Engineer: The target is a PqqD family protein from Longimicrobium: MTHARPLDATSRIVAAGDQVSTELEGEAVILHLGDGIYYGLNAVGARLWSLLEEPRAVAELRDALVADYEVDAETAERDVIELMDELMERGLVEPATDG

The starting design is a 94-residue minibinder: SFLYEFLKNIEDEKLRKVIIKMISKVLGRPIEEEDELSEEEIETLKEFLKKQKPYSYEYYEEQIEKKEKLLGIEPYIPKSLKKILEKLEKYLNQ

Where do they meet?

Analyst: Every structure and binding change here is a computational prediction, not an observation. The binder's second helix lies across target Val20, Thr22, Leu24 and Leu31, and its third and fourth helices reach target Tyr38. A binder loop pairs with the backbone of target Tyr38 and Gly40, and sets Leu71 and Ile73 against the target's helices.

Engineer: What does M22Y+I73K do to the binder?

Analyst: Predicted affinity falls. In the parent, Met22 touches target Leu31, and Ile73 sits among target Tyr39, Leu41, Leu83, Glu86, Leu87 and Arg90. The new design has no reliable pose. A charge among those leucines may be costly, but so may the bulkier tyrosine.

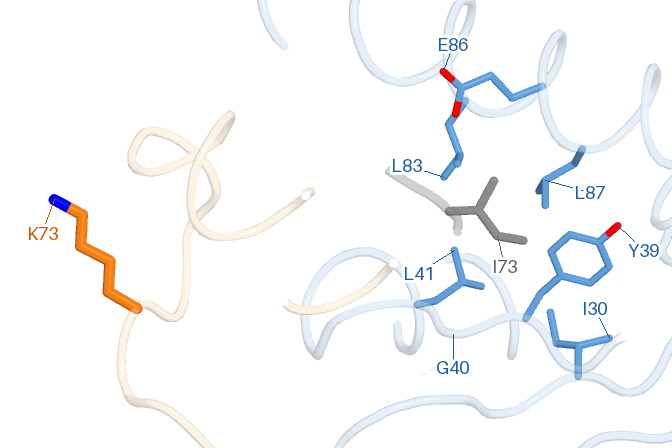
I73K, overlaid on the parent's pose near target Tyr39, Leu41 and Leu83, with the old side chain gray, the new orange and target residues blue. Each close-up shows one of several predicted models, with close polar atoms joined by dashes; the text follows the consensus of the predictions, so the two can differ.

Engineer: And L71M?

Analyst: Predicted affinity holds steady. Methionine keeps leucine's contacts with target Val44, Leu48, Asp79, Val80 and Leu83 and adds Gly45, while binder Tyr76 loses its hydrogen bond to target Glu27. Either hydrophobic chain seems to fit, and the parent keeps leucine.

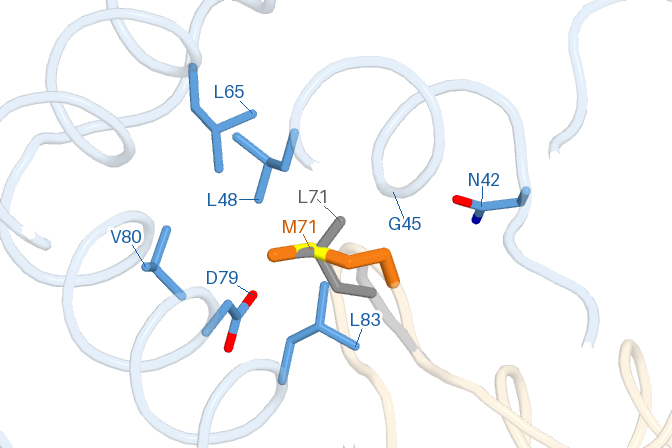
L71M beside target Gly45, Leu48, Val80 and Leu83.

Engineer: What about M22L+F48L?

Analyst: The modelled interaction gets weaker. Binder Met22 and Phe48 both rest against target Leu31 in the parent. Leucines keep the patch hydrophobic, so shape may matter, though their placement is uncertain.

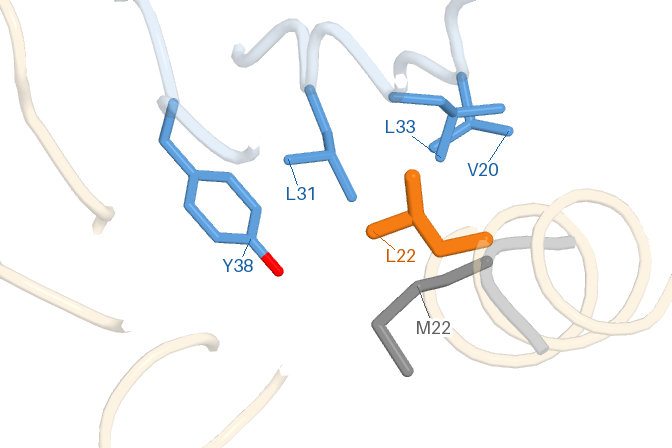
M22L, overlaid on the parent's pose near target Leu31 and Leu33.

Engineer: Q52N+I73P?

Analyst: This is a poorer predicted binder, with no dependable pose. Asparagine shortens the side chain that meets target Tyr38. Proline replaces the isoleucine among the target's leucines and could distort the neighbouring backbone bond from binder Glu74 to target Gly40.

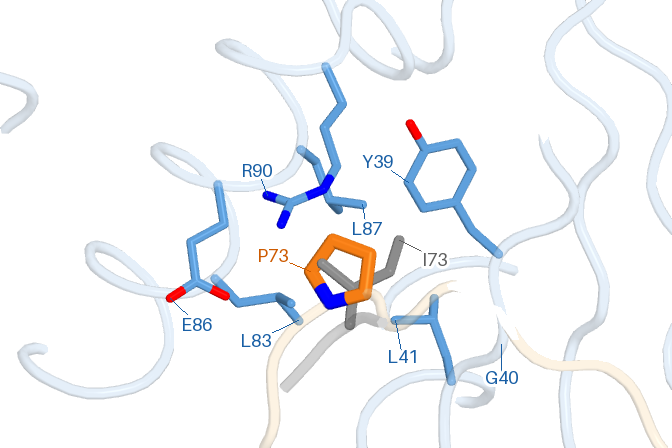
I73P near target Tyr39, Gly40 and Leu41.

Engineer: How does F48M+L70K fare?

Analyst: It is expected to reduce affinity. The parent's Leu70 touches target Val44 and hydrogen bonds through its backbone to target Asn42. The new contacts are unresolved, but losing either that hydrophobic side chain or the ring against target Leu31 could hurt.

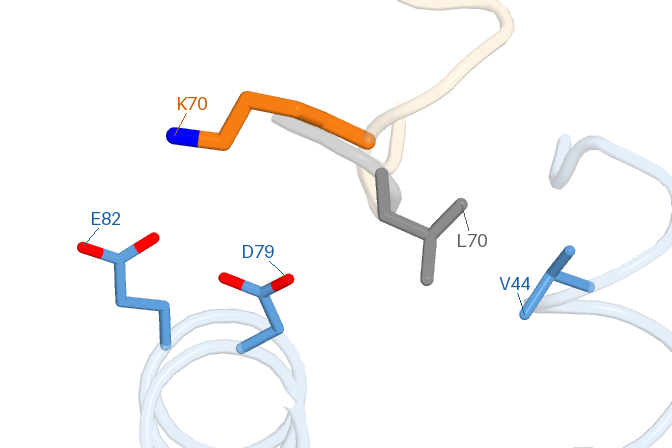
L70K near target Val44, Asp79 and Glu82.

Engineer: And Q52D+I73L?

Analyst: The pair is predicted to be harmful, and the binder cannot be placed reliably. Aspartate brings a charge where glutamine meets target Tyr38, while leucine branches differently from the isoleucine against target Leu41 and Leu83. Either might be responsible.

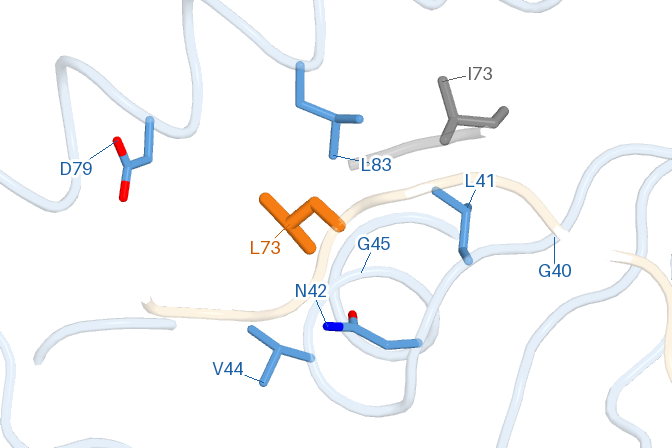
I73L, overlaid on the parent's pose with target Leu41, Val44 and Leu83.

Engineer: What happens with K51R?

Analyst: It is predicted to be harmless, with no gain, so the parent stays. Lysine only grazes target Gly36, and arginine finds no lasting partner. Binder Pro75 also loses contact with target Tyr39, apparently at little cost.

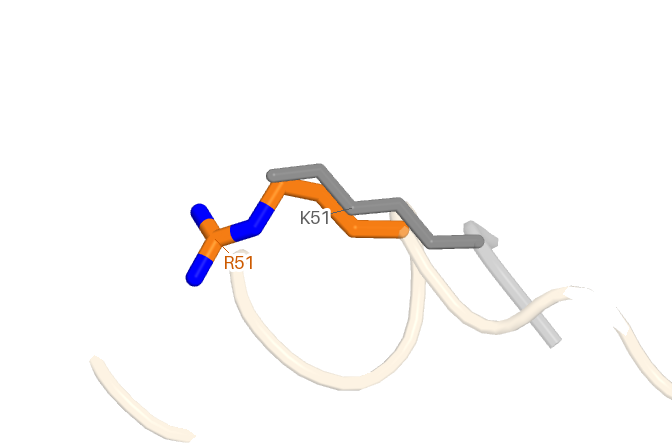
K51R, with no target residue close enough to draw.

Engineer: V18L?

Analyst: Predicted affinity rises sharply, and this design becomes the parent. Valine touches target Val20 and Thr22; leucine, one carbon longer, also reaches Ser21, probably covering that strand more fully. Elsewhere, binder Gln52 gains contact with target Gly36, while binder Pro75 leaves target Tyr39 and binder Tyr76 loses its bond to target Glu27.

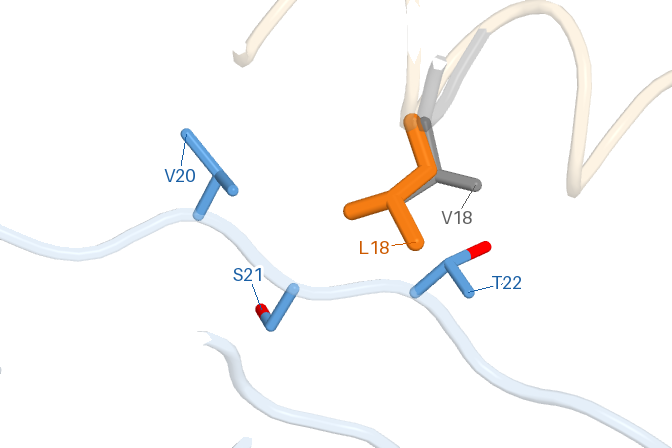
V18L beside target Val20, Ser21 and Thr22.

Engineer: What about K21R+I73N?

Analyst: The modelled interaction gets much weaker, leaving no trustworthy pose. The parent's Lys21 lies against target Val20. Polar asparagine plausibly suits the target leucines around binder position 73 poorly, though arginine's share is unknown.

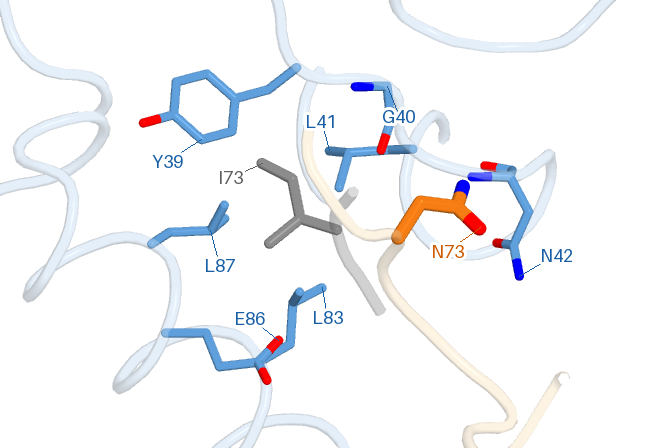
I73N near target Tyr39, Leu41, Leu83 and Leu87.

Engineer: And L18V+Q52A?

Analyst: Predicted affinity falls steeply. The pose is uncertain, but valine reverses the helpful extension toward target Ser21, which could account for much of the loss. Alanine also trims away the side chain touching target Gly36.

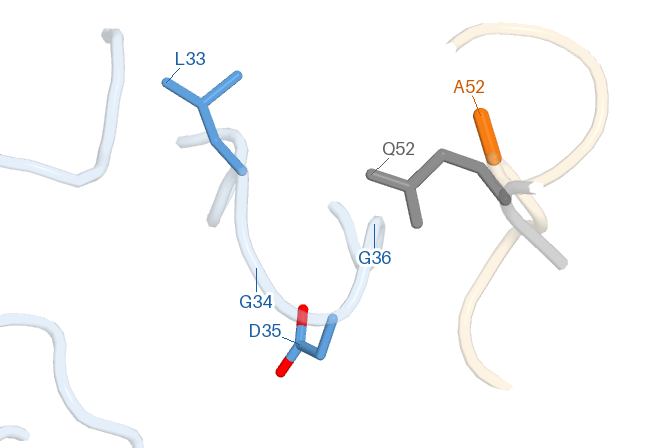
Q52A, overlaid on the parent's pose near target Asp35 and Gly36.

Engineer: M22E+I73Q?

Analyst: That design is a far poorer predicted binder, without a settled pose. It replaces methionine at target Leu31 with an acid, and isoleucine at target Leu41, Leu83 and Leu87 with an amide. Both probably match these greasy surfaces badly.

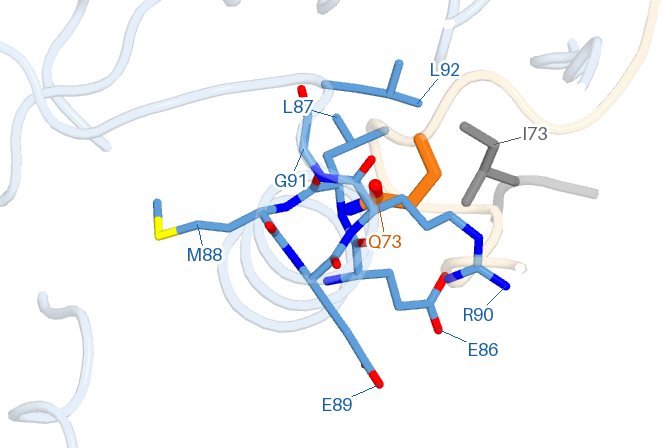
I73Q, overlaid on the parent's pose near target Glu86, Leu87 and Arg90.

Engineer: How about I10V+P54K?

Analyst: It is expected to reduce affinity greatly. Neither binder position, 10 in a loop or 54 in the third helix, consistently touches the target before or after, so contacts do not explain this.

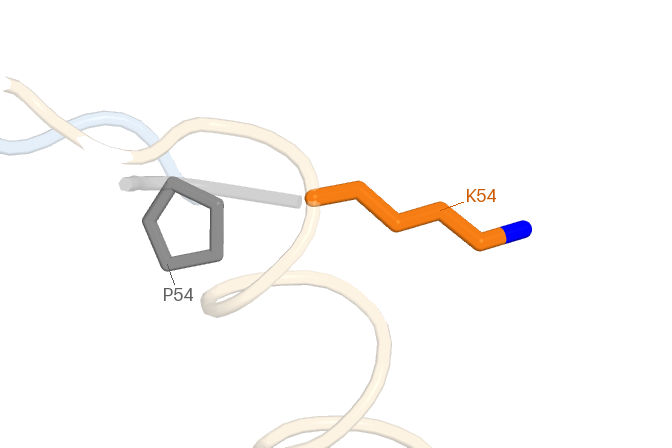
P54K, with the parent overlaid on the new pose and no target residue close enough to draw.

Engineer: And K53F?

Analyst: It is predicted to be very harmful. Neither side chain at this third-helix position engages the target, and binder Tyr76 even gains a hydrogen bond to target Glu27 and contact with target Tyr39. The interface offers no clear reason.

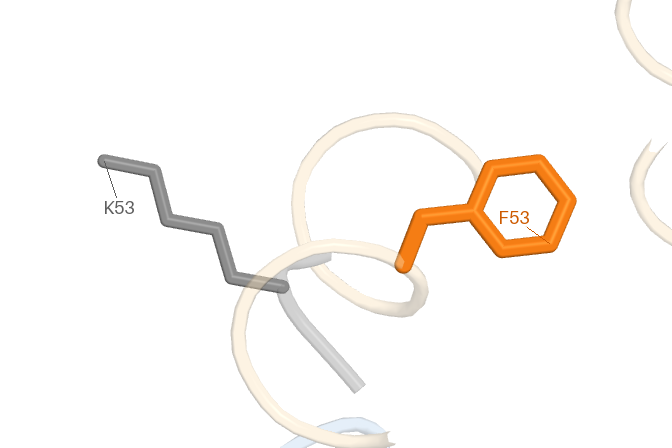
K53F, with no target residue near enough to show.

Engineer: What does Y60N+L71G do?

Analyst: Predicted affinity falls. Binder position 60 has no stable contact in either design. Glycine at 71 merely brushes the target pocket that leucine fills between Val44, Leu48, Val80 and Leu83. Binder Leu70 gains contact with target Asp79 but loses its backbone bond to target Asn42. The emptied pocket is the likelier cause, though it is not isolated.

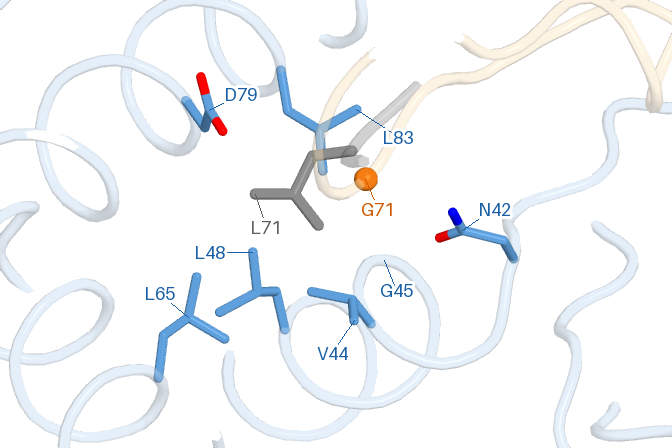
L71G near target Asn42, Val44, Leu48 and Leu83.

Engineer: Y59I+K69Y?

Analyst: The modelled interaction weakens. Binder position 59 has no regular partner either way. At 69, a salt bridge to target Glu86 gives way to tyrosine contacts with target Val44, Tyr69, Val71 and Asp79, including a hydrogen bond to the last. Meanwhile binder Leu71 loses target Val80, and binder Ile73 loses target Leu83. Those losses may outweigh the gains.

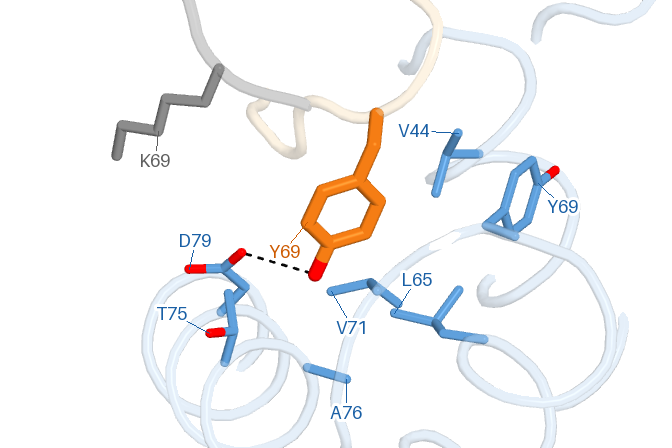
K69Y, with the parent overlaid on the new pose, near target Val44, Tyr69, Val71 and Asp79.

Engineer: And K14N+L15I?

Analyst: The pair is expected to enhance affinity and is carried into the parent. Binder Lys14 only skims target Thr22, Glu23 and Leu24, whereas Asn14 makes a backbone hydrogen bond to Thr22 and bonds to Glu23's backbone. Binder Ile15 keeps leucine's contact with target Leu24, and binder Tyr60 now leans on target Tyr38 and bonds to its backbone. The new bonds may help, but neither edit is tested alone.

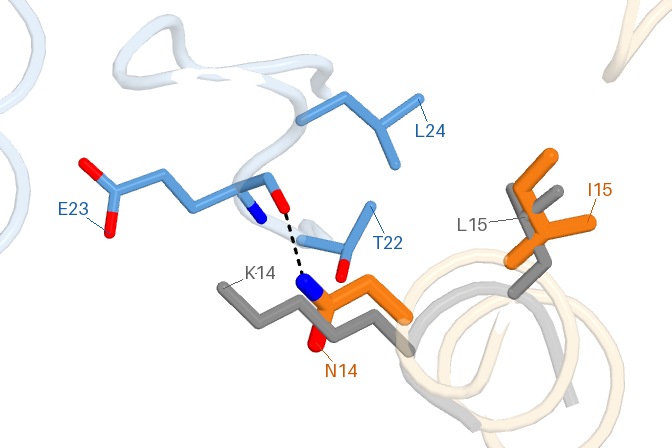
K14N+L15I beside target Thr22, Glu23 and Leu24.

Engineer: What about S56A?

Analyst: Predicted affinity is about the same, so the parent stays. Serine has no persistent contact, and alanine just grazes target Gly36 and Tyr38. Binder Gln52 gains contact with that tyrosine while binder Tyr60 loses its hold there, perhaps an even trade.

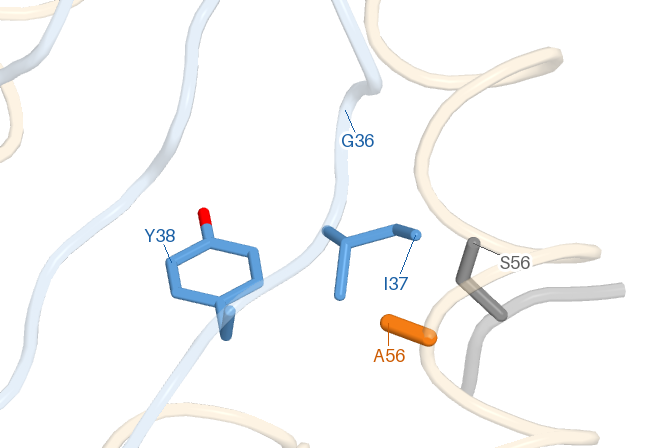
S56A near target Gly36, Ile37 and Tyr38.

Engineer: Which design is best overall?

Analyst: The one carrying K14N+L15I+V18L, a far better predicted binder than the start, with a confidently modelled interface: SFLYEFLKNIEDENIRKLIIKMISKVLGRPIEEEDELSEEEIETLKEFLKKQKPYSYEYYEEQIEKKEKLLGIEPYIPKSLKKILEKLEKYLNQ

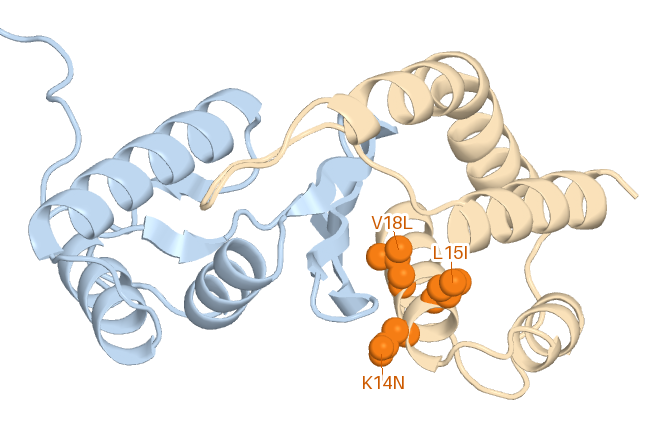
The final complex, with the target pale blue, the binder pale orange and side chains that differ from the start as orange spheres.

Engineer: What does this target want from a binder?

Analyst: The predictions favor close coverage of the target strand from Val20 to Leu24. Binder Leu18 has the clearest support, with a further gain from hydrogen-bonding Asn14 together with hydrophobic Ile15. Against the target's helices, they favor leucine or methionine at binder position 71 and isoleucine at 73, on a loop that keeps its backbone bonds to target Tyr38, Gly40 and Asn42.

They also favor keeping binder Met22 on target Leu31 and binder Lys69 beside target Glu86, although the evidence for these, as for Ile73, comes from paired edits. They argue against putting polar side chains on the hydrophobic patches, emptying the pocket around binder Leu71, or assuming that positions away from the interface are free to change.